# Tuning an antibody against a histidine kinase

The target is a histidine kinase from Verrucomicrobiota, or possibly one domain of it. The site is mostly helical and includes a short loop. The binder is an antibody Fv with a heavy chain (HC) and a light chain (LC).

Target sequence: MEKKEAIDQIMSHCRDIASKVTSLHQLSPKLNDPAAHGEIIKALFELTKNVEVVKKQVMKSQKRDESPEM

Starting binder: VH: QVQLVESGGGLIQPGGSLRLSCAVSGFSFSDTAMTWVRQAPGKGLEWVSVIGPNSIINYADSVVGRFTISRDNSKNTLYLQMNSLRAEDTAVYYCASADERIKTPFYFAYWGQGTLVTVSS VL: DIQMTQSPSTLSASVGDRVTITCRASQSIGILLAWYQQKPGKAPKLLIYDASKLQSGVPSRFSGSGSGTEFTLTISSLQPDDFATYYCQQSYSGLSATFGQGTKVDIK

All structures and outcomes here are computed predictions, untested by experiment. Numbering runs sequentially along each chain, and residues without an HC or LC label belong to the target. Each design is built on and compared with the baseline, the best binder so far.

## Design 1

What happens to binding with HC N54D/LC Y92S? HC Asn54 touches Thr48 and Val51 and hydrogen-bonds with Cys14, Glu52 and Lys55. LC Tyr92 lies against Pro29, Pro34 and His37.

Result: Binding probably deteriorates sharply, so the starting binder remains the baseline. The variant cannot be placed reliably on the target, and the effects of the swaps cannot be separated.

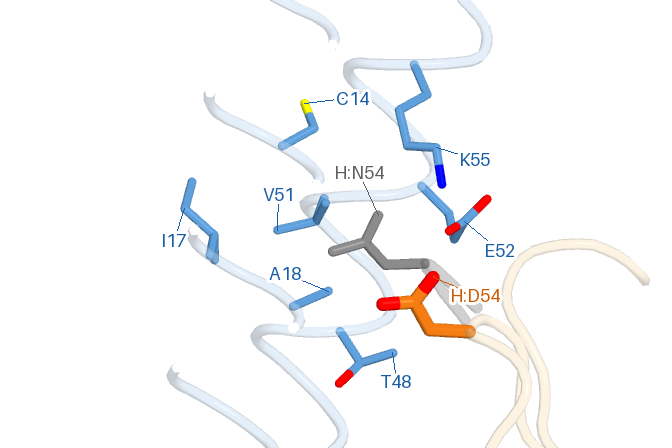
HC N54D near Cys14, Thr48, Val51, Glu52 and Lys55, with the old side chain gray, the new one orange and target residues blue. Here and below, any dashes link polar atoms that lie close in one sampled model; the text follows the consensus of the predictions, so the two can differ.

## Design 2

With HC P53L/N54L, would the binder hold the target more firmly? HC Pro53 rests on Phe45, Thr48 and Lys49, next to the hydrogen-bonding HC Asn54.

Result: Yes, a firmer hold is predicted, and this becomes the baseline. HC Leu53 keeps the proline's partners and adds Glu52. HC Leu54 fits against Ala18, Thr48, Val51 and Glu52, retaining its backbone hydrogen bond to Glu52. Covering this partly nonpolar surface may outweigh the lost hydrogen bonds, though neither swap can take sole credit.

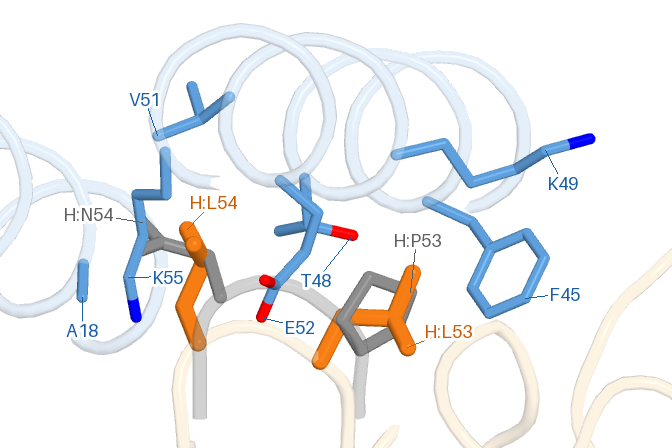
HC P53L/N54L among Ala18, Phe45, Thr48, Lys49, Val51 and Glu52.

## Design 3

Keep, cut or indifferent: HC I56M/P105Y? HC Ile56 touches Ala18 and Val21, while HC Pro105 meets Phe45.

Result: Cut; predicted binding worsens. HC Met56 keeps Val21 but trades Ala18 for His25 and Thr48, and HC Tyr105 stays on Phe45. Salt bridges to Glu46 and Lys49 appear elsewhere, so the contacts do not readily explain the decline.

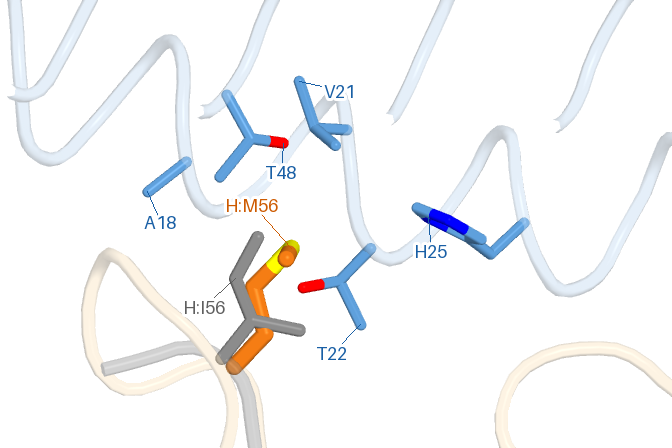
HC I56M beside Ala18, Val21, His25 and Thr48.

## Design 4

After HC L54K/T104E, how well does the binder bind? HC Leu54 covers the patch around Ala18 and Val51, while HC Thr104 only grazes Lys42.

Result: Probably much less well, and both swaps are dropped. No dependable binding geometry emerges. Burying lysine's charge in the leucine's place may be costly, although the glutamate could also contribute.

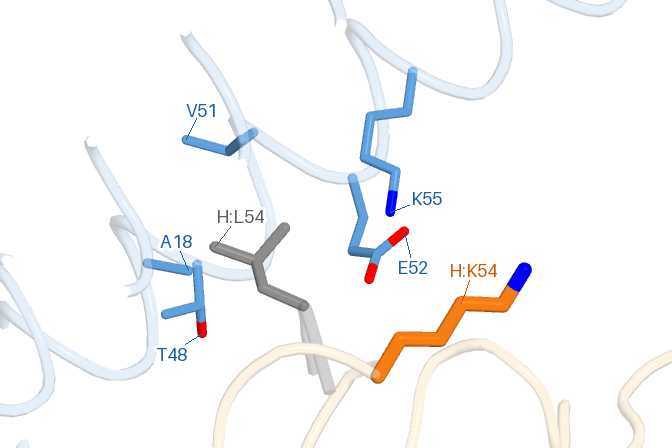
HC L54K, laid onto the earlier design's pose, near Ala18, Val51, Glu52 and Lys55.

## Design 5

Would HC I56N hurt how the binder sticks? HC Ile56 leans on the hydrocarbon side chains of Ala18 and Val21.

Result: Yes, it is predicted to hurt badly, so isoleucine stays. The binder's placement becomes uncertain. Asparagine is similar in size but polar, and these neighbors probably cannot replace the hydrogen bonds its amide makes with water.

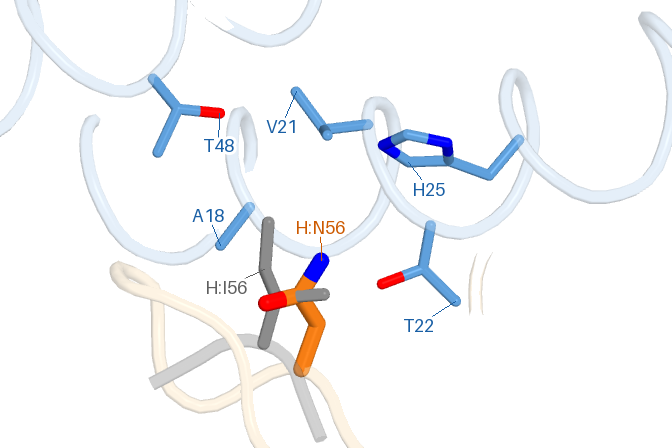
HC I56N beside Ala18, Val21 and Thr22.

## Design 6

Good or bad for binding: HC L54D? HC Leu54 sits among Ala18, Thr48, Val51 and Glu52.

Result: Very bad, by prediction, and the baseline stands. No trustworthy complex is modelled. Aspartate would probably have to shed water while facing the negative charge of Glu52.

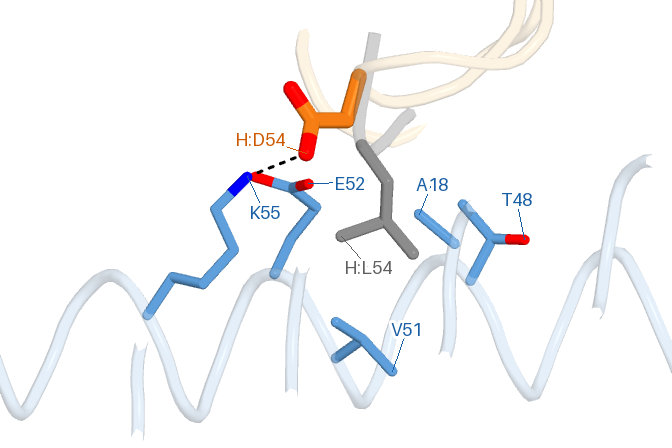
HC L54D among Ala18, Thr48, Val51 and Glu52.

## Design 7

What happens to binding with HC L54S/T104D? HC Leu54 spans the surface from Ala18 to Glu52, and HC Thr104 just brushes Lys42.

Result: Binding probably deteriorates greatly, and neither swap is kept. HC Ser54 hydrogen-bonds to Glu52 but loses Ala18, Thr48 and Val51. HC Asp104 meets Ile41, and HC Pro105 leaves Phe45. Lost nonpolar contact is a plausible cause, as is placing a charge against Ile41.

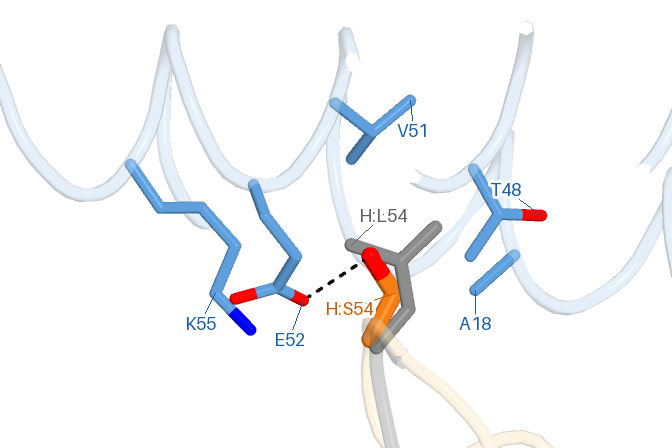
HC L54S with Ala18, Thr48, Val51 and Glu52.

## Design 8

With LC Y92L, would the binder hold on more firmly? LC Tyr92 contacts Pro29, Pro34 and His37, and its backbone hydrogen-bonds to His37.

Result: No, a weaker hold is expected, so tyrosine stays. LC Leu92 keeps Pro29, His37 and the backbone bond but misses Pro34. The broader aromatic ring seems better able to span this surface.

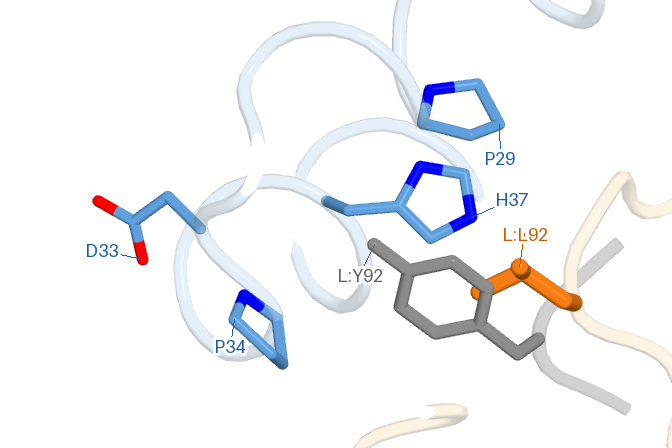
LC Y92L beside Pro29, Pro34 and His37.

## Design 9

Keep, cut or indifferent: HC A98N? HC Ala98, in the third heavy-chain binding loop, makes no lasting contact with the target.

Result: Keep; predicted binding improves, giving a new baseline. HC Asn98 makes no lasting contact either, but HC Pro105 now reaches Ile41. The effect may be indirect, through the shape of the loop.

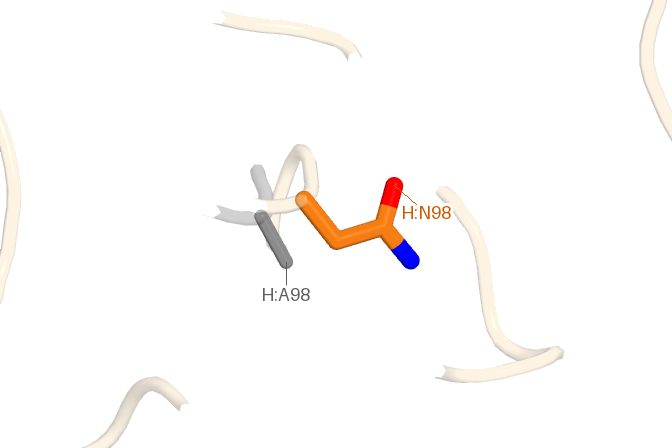
HC A98N, with no target residue close enough to draw.

## Design 10

After LC G30L, how well does the binder bind? LC Gly30, in the first light-chain binding loop, only skims Pro34.

Result: Probably far less well, so glycine stays. LC Leu30 gains Pro34 and Ala35, but HC Pro105 loses Ile41 and Lys42, and HC Phe106 loses His25. Added bulk here may shift how the whole antibody sits.

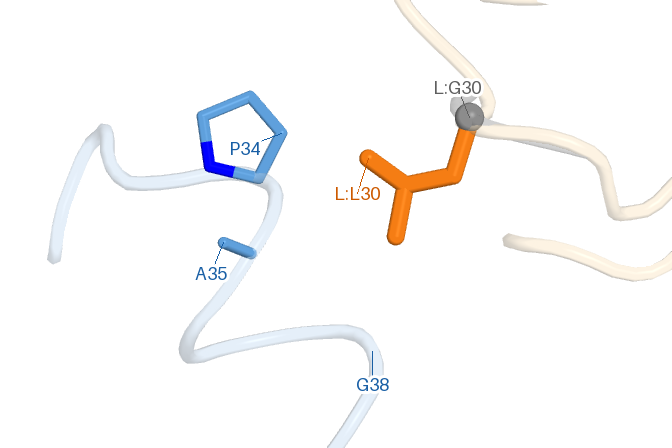
LC G30L near Pro34, Ala35 and Gly38, with the old binder laid onto the new pose.

## Design 11

Would HC D31E/LC I29W hurt how the binder sticks? HC Asp31 makes only glancing contact with Phe45, as LC Ile29 does with Pro34.

Result: Yes, it is predicted to hurt, and both swaps are dropped. HC Glu31 remains peripheral, while LC Trp29 reaches His37. Elsewhere, LC Asp50 gains a salt bridge to Lys42, but HC Pro105 and HC Phe106 lose contacts. These mixed changes point to no clear cause.

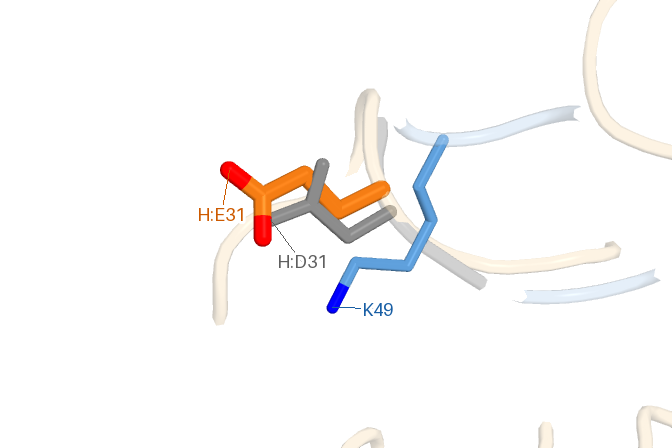
HC D31E near Lys49.

## Design 12

Good or bad for binding: HC I56L/LC Y92D? HC Ile56 touches Ala18 and Val21. LC Tyr92 covers Pro29, Pro34 and His37 and hydrogen-bonds to the Pro29 backbone.

Result: Predicted to be very bad, leaving the baseline unchanged. The binder finds no convincing position. Losing the aromatic ring is a likely cause, given design 8, but the leucine may share the blame.

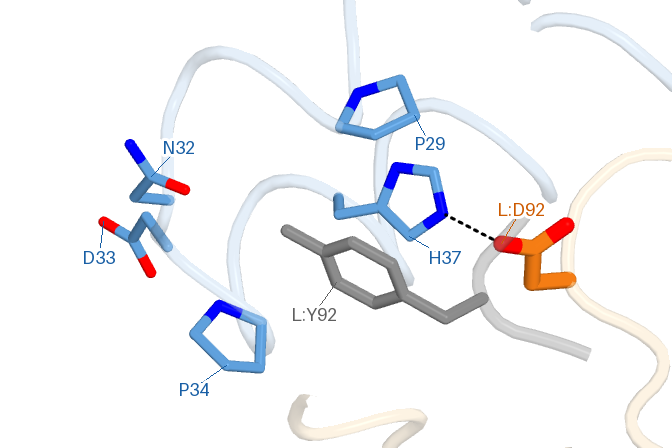
LC Y92D near Pro29, Asp33, Pro34 and His37.

## Design 13

What happens to binding with HC L53D? HC Leu53 lies across Phe45, Thr48, Lys49 and Glu52.

Result: Binding probably deteriorates steeply, so leucine stays. HC Asp53 loses Phe45 and brings its negative charge close to Glu52. Repulsion and reduced nonpolar contact likely outweigh any attraction to Lys49.

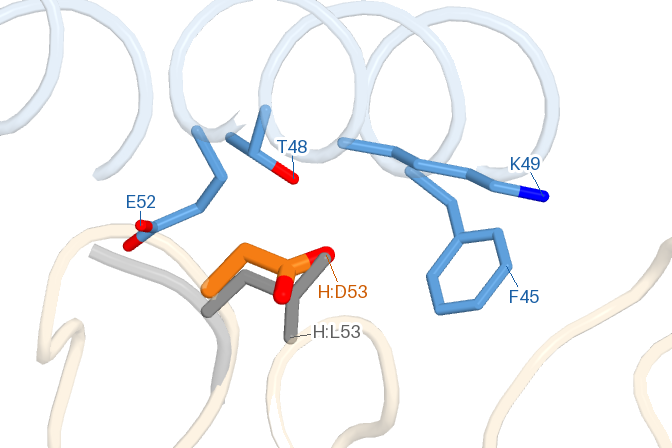
HC L53D among Phe45, Thr48, Lys49 and Glu52.

## Design 14

With HC T104V/F106L, would the binder hold on more firmly? HC Thr104 lightly brushes Ile41 and Lys42, and HC Phe106 rests on His25.

Result: Yes, a firmer hold is predicted, and both swaps join the baseline. HC Val104 settles against Ile41 and Lys42 as HC Pro105 leaves them, while HC Leu106 has no persistent contact. HC Glu100 and HC Lys103 reach Phe45, and HC Glu100 forms a salt bridge with Lys49. Replacing threonine's hydroxyl with a methyl may suit Ile41, but neither swap is tested alone.

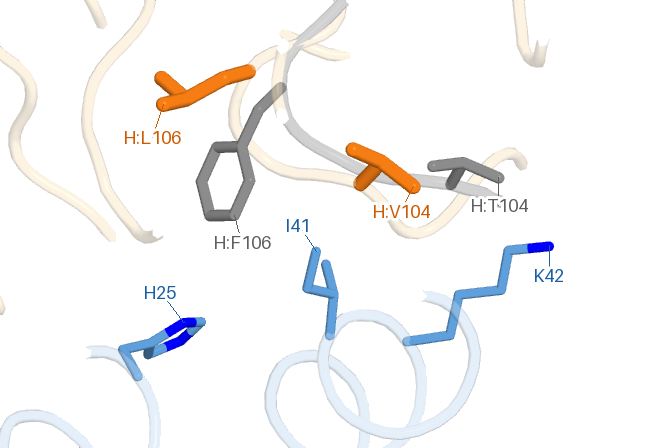
HC T104V/F106L with His25, Ile41 and Lys42.

## Design 15

Keep, cut or indifferent: LC L95R? LC Leu95 sits against His25.

Result: Cut; predicted binding worsens. LC Arg95 still touches His25, but LC Tyr92 loses its packing and hydrogen bond with Pro29. The long, charged side chain may disturb the loop they share.

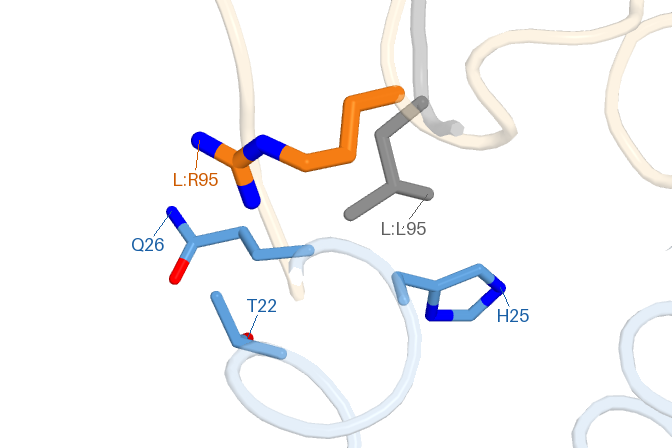
LC L95R beside Thr22, His25 and Gln26.

## Design 16

After LC Y92K/L95F, how well does the binder bind? LC Tyr92 spans Pro29, Pro34 and His37, while LC Leu95 meets His25.

Result: Probably much less well, and neither swap is kept. LC Lys92 retains only the backbone hydrogen bond to His37, whereas LC Phe95 stays on His25. That pattern suggests, without proving, that losing tyrosine matters more.

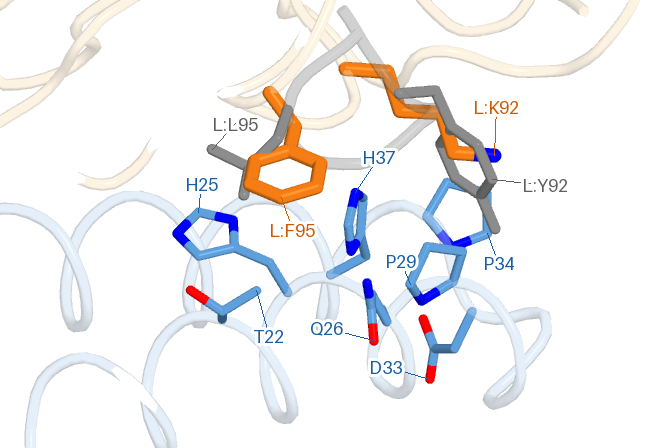
LC Y92K/L95F near His25, Pro29, Pro34 and His37.

## Design 17

Would LC G30L/G94S hurt how the binder sticks? LC Gly30 grazes Pro34, and LC Gly94 lies just within reach of His25, Pro29 and His37.

Result: Yes, it is predicted to hurt severely, so both glycines stay. LC Leu30 presses on Pro34, and LC Ser94 touches Ile41 and hydrogen-bonds to His25. However, HC Glu100 loses Phe45 and Lys49, and HC Lys103 loses Lys42. The leucine could account for the drop, as in design 10, leaving the serine's effect unknown.

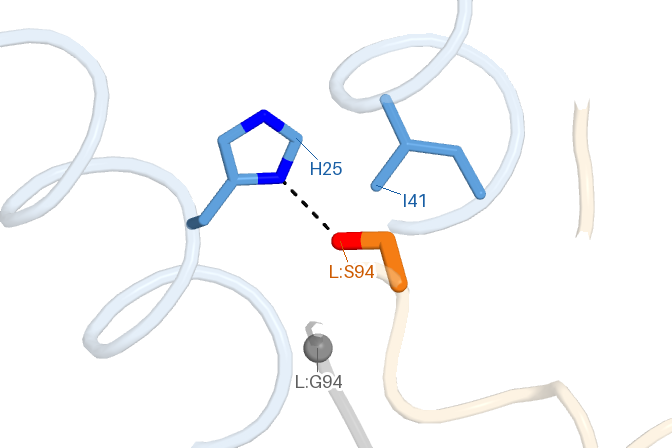
LC G94S with His25 and Ile41.

## The best design and what the target wants

Design 14 is the best overall. It carries HC P53L/N54L/A98N/T104V/F106L and is predicted to bind far better than the starting antibody, with a confidently modelled interface.

Final binder: VH: QVQLVESGGGLIQPGGSLRLSCAVSGFSFSDTAMTWVRQAPGKGLEWVSVIGLLSIINYADSVVGRFTISRDNSKNTLYLQMNSLRAEDTAVYYCASNDERIKVPLYFAYWGQGTLVTVSS VL: DIQMTQSPSTLSASVGDRVTITCRASQSIGILLAWYQQKPGKAPKLLIYDASKLQSGVPSRFSGSGSGTEFTLTISSLQPDDFATYYCQQSYSGLSATFGQGTKVDIK

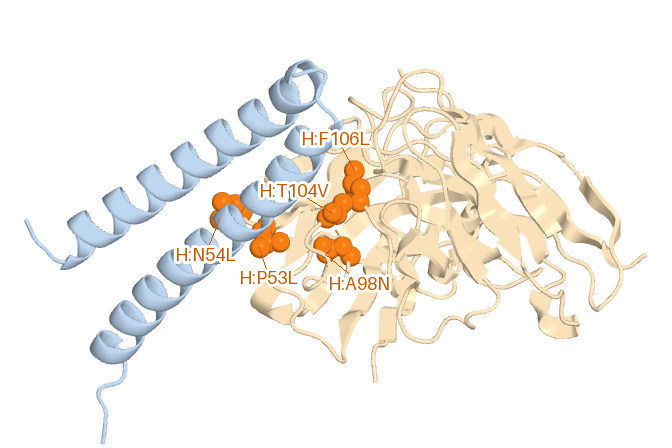
The final complex, with the target pale blue, the binder pale orange and side chains that differ from the start as orange spheres.

The predictions favor nonpolar side chains in the second heavy-chain binding loop: HC Leu53 over Phe45, HC Leu54 against Ala18 and Val51, and HC Ile56 on Ala18 and Val21. Aspartate at HC 53 or HC 54, or asparagine at HC 56, is enough alone to cause a large predicted loss.

In the third heavy-chain loop, they favor HC Asn98, apparently acting indirectly, and HC Val104 against Ile41 in combination with HC Leu106. HC Pro105 rests on Phe45. Charged residues find opposite partners nearby: HC Glu100 with Lys49, HC Lys103 with Glu46, and LC Asp50 with Lys42.

On the light chain, they favor aromatic LC Tyr92 across Pro29, Pro34 and His37, leucine over arginine at LC 95, and glycine over leucine at LC 30. Overall, the predictions argue against putting polar groups on the nonpolar patches, removing the tyrosine ring, or adding bulk beside Pro34, even when that bulk creates new local contacts.